Mutating a minibinder against an Acinetobacter WYL domain-containing protein

The target, a WYL domain-containing protein from Acinetobacter (possibly one domain of it): MNLRIGLVRKKKEIVLSVQHQAAEHFEQRQLFSEQKIMKKNDDGSLIISSRIAHQDQIKSLIRFWIPHVKVISPIELQQSVESDLKSYLEI

The starting binder: SAFLRRFLSRREKVRLLRRLHRERQRFVAENFGPVAVLLSQIAARDAEALLAAIDRGEYSEEEADEIIDLLINRAEAKLEFFREEVAEARRRQ

A model of the two together, with the target as the first chain:
Amino acid sequence: MNLRIGLVRKKKEIVLSVQHQAAEHFEQRQLFSEQKIMKKNDDGSLIISSRIAHQDQIKSLIRFWIPHVKVISPIELQQSVESDLKSYLEI
Amino acid sequence: SAFLRRFLSRREKVRLLRRLHRERQRFVAENFGPVAVLLSQIAARDAEALLAAIDRGEYSEEEADEIIDLLINRAEAKLEFFREEVAEARRRQ
Repeated sequence: MNLRIGLVRKKKEIVLSVQHQAAEHFEQRQLFSEQKIMKKNDDGSLIISSRIAHQDQIKSLIRFWIPHVKVISPIELQQSVESDLKSYLEI
Repeated sequence: SAFLRRFLSRREKVRLLRRLHRERQRFVAENFGPVAVLLSQIAARDAEALLAAIDRGEYSEEEADEIIDLLINRAEAKLEFFREEVAEARRRQ
């Protein structure tokens, strides 16, 4: 008997920095899946977490908010976003 | 609002999302430079790819509904953000 139950998407936690210019929008609405506000700094910026099962969505949303949202963790995701941006701007 | 959206069908929500994207694209084209225009076009394209994946059955119905609601939230927030940026810039003039 195959005990493999259908694919369950593994959710991965990402941690984001949100500059004050965008902070209100993240406070008013859930923009990232399972979004939680971890900290609001004195300058009005936020540290937020999200648990995302689908990788295609992560980069699209981060790009949507450049330069007001950056990935703190994992750093490879931030590096990937920066690489894509350099490619777009050279076109 | 999110409350009123609960009464919209999925098709109606997709129509709303596409209208928001068109409004954003028009507003950005009128008030911002080519980088903002490009990033807005890419965001709309990425959303359409996700809608296509939903149509192909790549998500459960519950996941698809959550994704569409998140897409609408994102579109509303960014349109509001662009409008606020223009309004703020005009006040500084």

Every structure and binding effect described here is predicted by computation rather than measured.

What do the binder mutations L38->F and L50->Y do, given that L38 rests on target Y88 and L50 on target Q57? Predicted affinity hardly moves, so the starting design remains the template, the running best on which each trial is built. Both rings keep the leucines' partners, while contacts around target F64 shift and binder D46 loses its salt bridge to target R63. Extra bulk brings no evident net benefit.

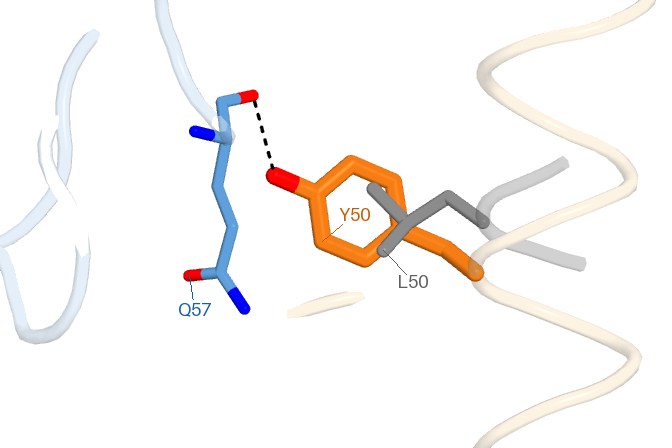
L50->Y beside target Q57, with the old side chain in gray, the new one in orange and the target in blue. Each close-up shows one of several predicted models, with close polar atoms joined by dashes; a bond that most other predictions lack is treated as absent in the text.

Binder I42, in helix 3, only grazes target R63, so what follows from I42->K? Predicted affinity rises sharply, and K42 enters the template. The lysine sits near the likewise positive R63, which does not explain a gain. Elsewhere, binder S40 and F82 reach target F64 and binder F81 reaches target A22, so the benefit may be indirect.

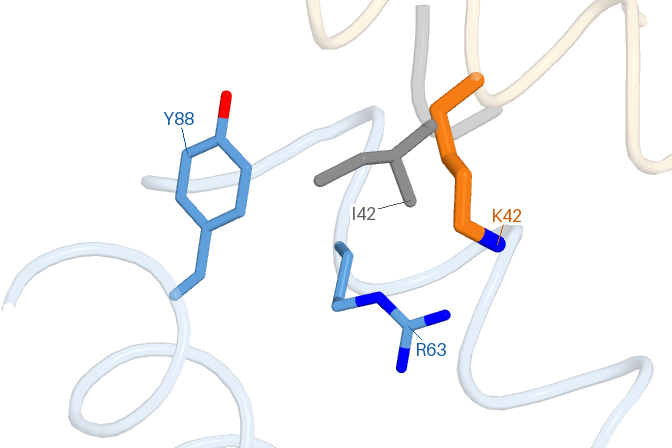
I42->K with target R63 and Y88.

In binder helix 4, R74 hydrogen bonds to the backbone of target L31 and lies against L31 and L61, while A75 has no steady partner. How do R74->N and A75->Q fare? The predicted effect is positive, and both are carried forward. N74 keeps the arginine's contacts, touches target F64 and hydrogen bonds to target W65; Q75 also meets F64. A compact, neutral amide may suit this largely hydrophobic site better than a long, charged chain, though neither mutation can be credited alone.

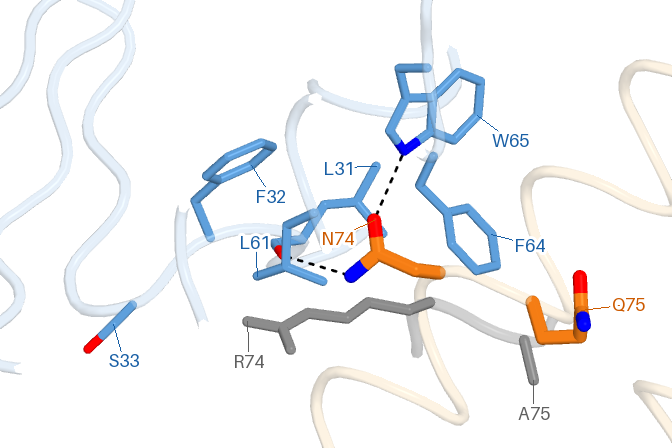
R74->N and A75->Q among target L31, L61, F64 and W65.

What happens with H21->Q and K42->I, when binder H21 touches target F64 and binder K42 lies against target Y88, near target R63? The pair is predicted to strengthen binding and joins the template. Q21 has no steady contact, while I42 keeps Y88 and removes the like-charge pairing. Relief of repulsion is plausible, but lysine was strongly favored earlier, so the gain may depend on Q21 or on the altered helix 4.

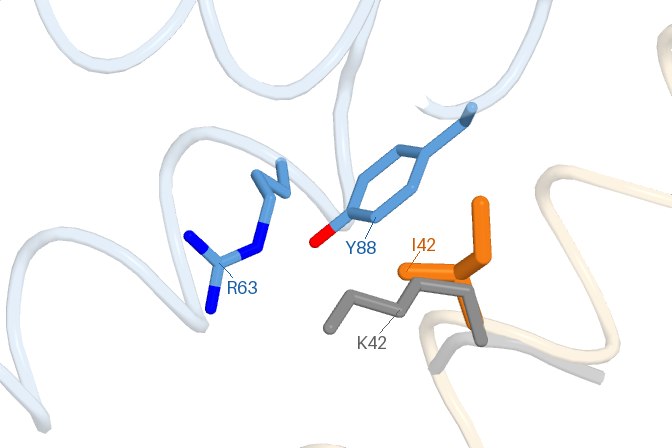
K42->I with target R63 and Y88.

Binder E76 forms a salt bridge with target R29, and binder E84 hydrogen bonds to target H25. What comes of E76->D and E84->T? The predicted effect is neutral, and the template stands. D76 scarcely reaches R29, and T84 has no steady partner. Both original interactions seem dispensable, perhaps because binder E80 also pairs with R29 and binder F81 also covers H25.

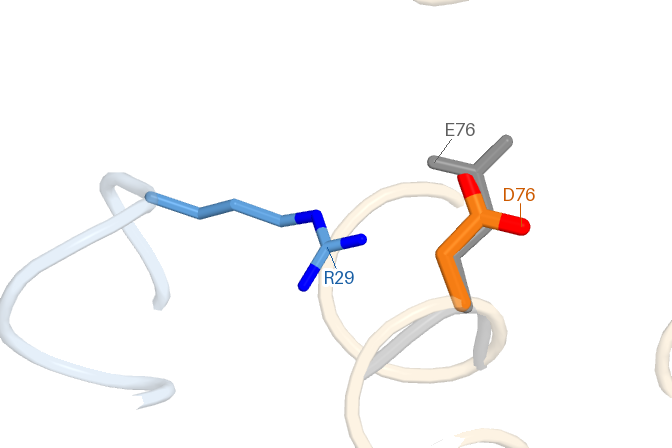
E76->D beside target R29.

How does L50->I affect a binder position that leans on target Q57? Predicted binding stays about level, so L50 is retained. Isoleucine meets the same glutamine, which binder Y59 now touches too. This contact appears indifferent to where the side chain branches.

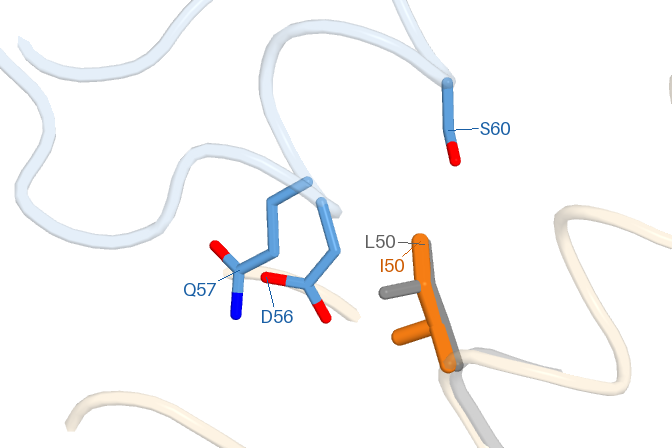
L50->I with target D56, Q57 and S60.

Binder loop residue Y59 rests on target H54, and binder A77 nestles against target H25, L31 and W65. What results from Y59->S with A77->Y? This is a poorer predicted binder, and it is set aside. S59 only brushes the target. Y77 exchanges W65 for target R29, and binder E76 and E80 lose their salt bridges to that arginine. The ring probably crowds a space that fits alanine, although the serine may contribute.

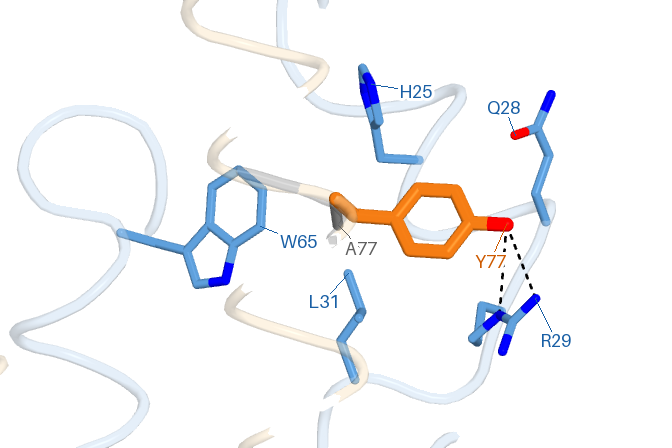
A77->Y among target H25, R29, L31 and W65.

Binder D46 touches target S60 and pairs with target R63, while binder N74 engages target L31, F64 and W65. What is the effect of D46->H and N74->Q? Predicted affinity falls, leaving the template unchanged. Q74 preserves the asparagine's hydrogen bonds and adds target L61. H46 hydrogen bonds to target R63 and Y88, but the salt bridge is gone. Losing the negative charge is the likelier cause, though the mutations are not separated.

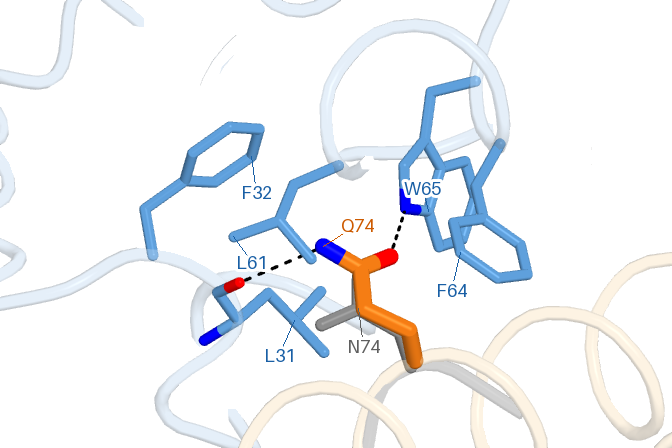
N74->Q among target L31, L61, F64 and W65.

What does N74->W do alone, where the binder's asparagine touches target F64 and hydrogen bonds to target W65 and the L31 backbone? The predicted effect is strongly negative, and N74 stays. Tryptophan keeps the backbone bond and spreads over target L31, S60, L61 and F64, but loses the bond to W65. Binder L70 also loses target F32, and binder F81 loses target A22. The rigid ring may both remove a useful polar contact and disturb the seating of helix 4.

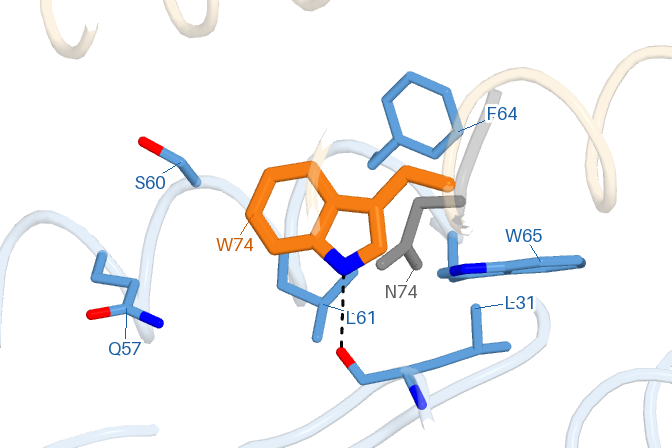
N74->W among target L31, S60, L61, F64 and W65.

Binder E76 pairs with target R29, and binder K78 lies across target F64 and W65, hydrogen bonding to the F64 backbone. How does the design respond to E76->G and K78->M? They are predicted to weaken binding and are dropped. G76 hardly contacts R29, and M78 retains only W65. Since the salt bridge at 76 was dispensable earlier, the loss of lysine's hydrogen bond is a reasonable suspect, but glycine may also destabilize the helix.

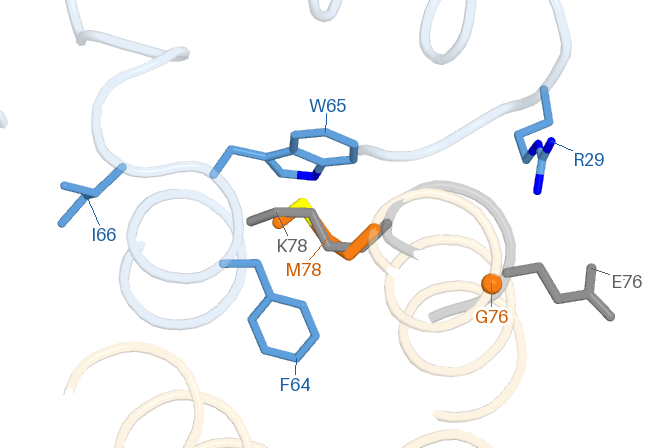
K78->M and E76->G with target R29, F64 and W65.

What about E80->Q and F81->L, when binder E80 forms a salt bridge with target R29 and binder F81 sits among target Q21, A22, H25, W65 and H68? Predicted affinity is essentially unchanged, and the template is kept. Q80 hydrogen bonds to R29 and touches H25, while L81 holds all the ring's partners except A22. A neutral polar group and an aliphatic side chain seem adequate substitutes together, perhaps helped by new contacts elsewhere.

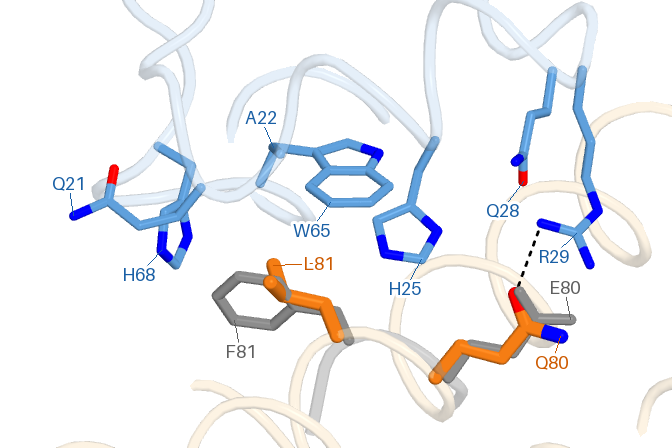
F81->L and E80->Q with target Q21, H25, R29, W65 and H68.

Binder R24 reaches from helix 2 to target F64, so what does reversing its charge with R24->E do? It makes little predicted difference, and R24 remains. Glutamate only skims F64, suggesting that this contact is secondary to those that helices 3 and 4 make with the same ring.

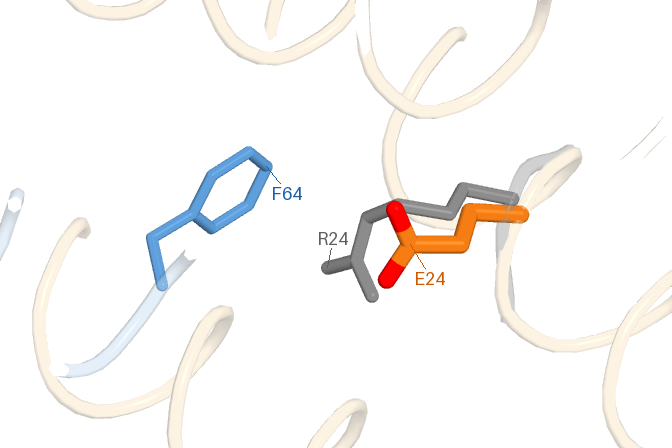
R24->E beside target F64.

Binder I42 rests on target Y88, and binder D46 meets target S60 and R63. Where do I42->L and D46->I lead? Predicted binding weakens, and neither is adopted. L42 still touches Y88, and I46 still touches S60 and R63, but without a salt bridge. As with histidine at 46, contact alone appears not to replace the charge, although an effect of L42 cannot be excluded.

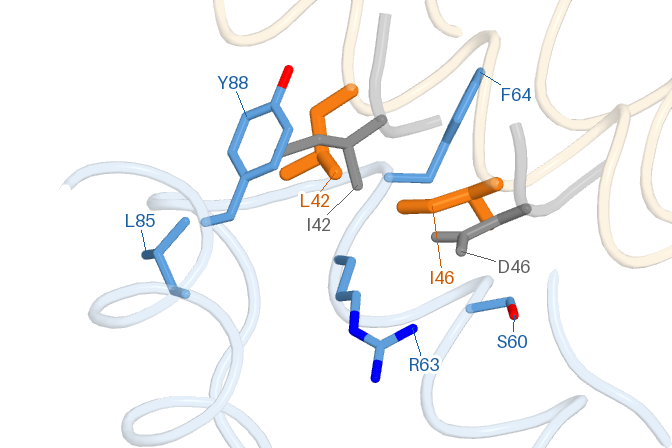
D46->I and I42->L with target S60, R63 and Y88.

What follows from D46->W and E66->S, given binder D46's salt bridge to target R63 and binder E66's hydrogen bond to target S33? The predicted effect is negative, so the template holds. W46 lies against target S60 and R63, and S66 has no steady partner. The lost hydrogen bond may matter, but three different replacements of D46 now accompany a decline, which points to the salt bridge.

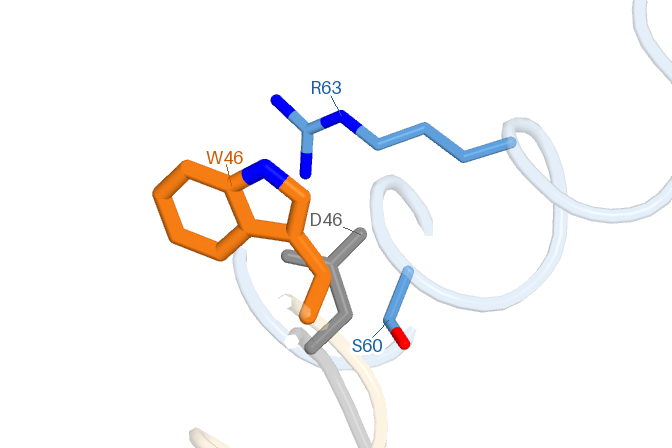
D46->W beside target S60 and R63.

In the binder's loop, E58 grazes target M1 and Y59 lies on target H54. How do E58->D and Y59->T compare? The variant is about as good a predicted binder as the template, which it does not replace. Both new residues only brush H54. The tyrosine contact thus seems expendable, which casts more suspicion on A77->Y in the earlier trial with Y59->S.

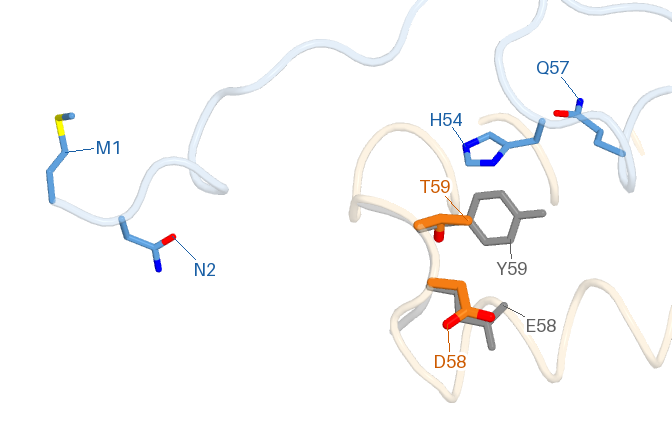
Y59->T and E58->D with target M1, H54 and Q57.

What happens when Y59->L and E84->D replace binder residues that contact target H54 and H25, respectively? Predicted affinity holds roughly steady, and neither is carried forward. L59 makes only glancing contact with target Q57, while D84 loses the hydrogen bond and sits near the negative target E24. Tolerance of even this pairing suggests that both positions are peripheral.

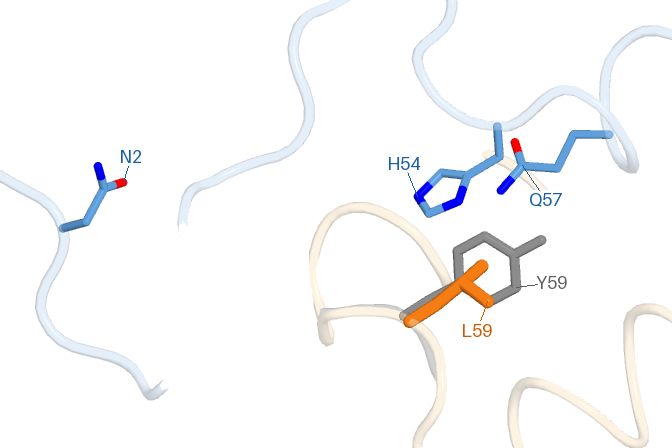
Y59->L with target N2, H54 and Q57.

Binder E58 scarcely meets target M1, whereas binder F81 contacts target Q21, A22, H25, W65 and H68. What do E58->L and F81->Y bring? No clear change in binding is predicted, and the template stays. L58 skims target R9. Y81 gains a hydrogen bond to H68 but loses A22 and W65, so the polar gain may simply offset lost packing.

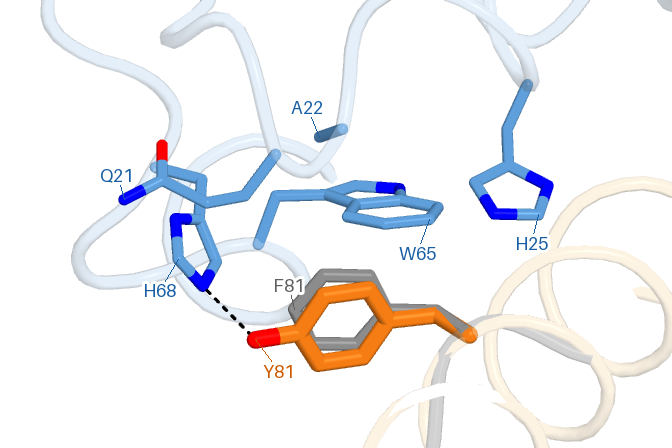
F81->Y among target Q21, A22, H25, W65 and H68.

How do E58->Q and S60->P play out, with binder E58 just reaching target M1 and binder S60 lacking a steady partner? The predicted effect is negligible, and neither is kept. Neither new residue contacts the target steadily, which probably explains why even proline's backbone constraint matters little in this loop.

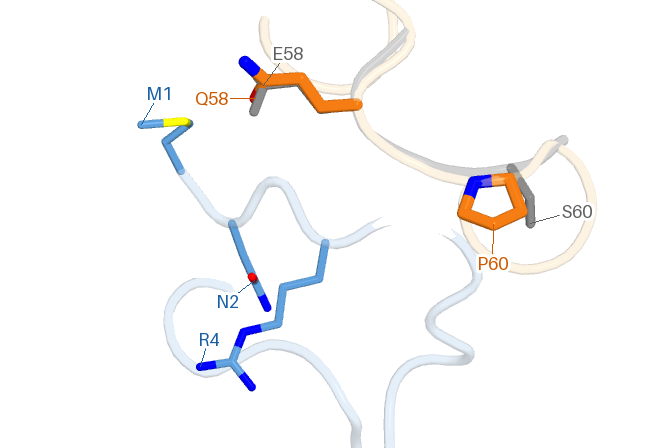
Binder mutations E58->Q and S60->P with target M1, N2 and R4.

The best design overall comes from the fourth trial and is a far better predicted binder than the start. It carries H21->Q, R74->N and A75->Q, with position 42 back at isoleucine.

Its sequence: SAFLRRFLSRREKVRLLRRLQRERQRFVAENFGPVAVLLSQIAARDAEALLAAIDRGEYSEEEADEIIDLLINNQEAKLEFFREEVAEARRRQ

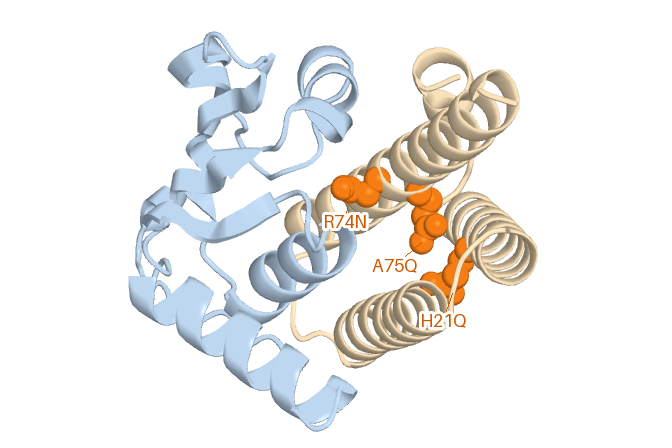
The whole final complex, with the target in pale blue, the binder in pale orange and side chains that differ from the start as orange spheres.

The predictions favor a binder whose helix 4 lies closely over target L31, F64 and W65, combining packing with hydrogen bonds. On the binder, that means a compact amide at 74, accompanied by Q75, a small residue at 77, and lysine at 78 to reach the target backbone. Position 81 accepts phenylalanine, leucine or tyrosine, and helix 3 does best with aspartate at 46, facing target R63. Most of these preferences are inferred from paired mutations.

Binder positions 24, 50, 58 to 60 and 84 appear tolerant, and 42 shows no consistent preference. The predictions argue most clearly against tryptophan at 74, and more tentatively against a large ring at 77, removing the charge at 46, or combining glycine at 76 with methionine at 78.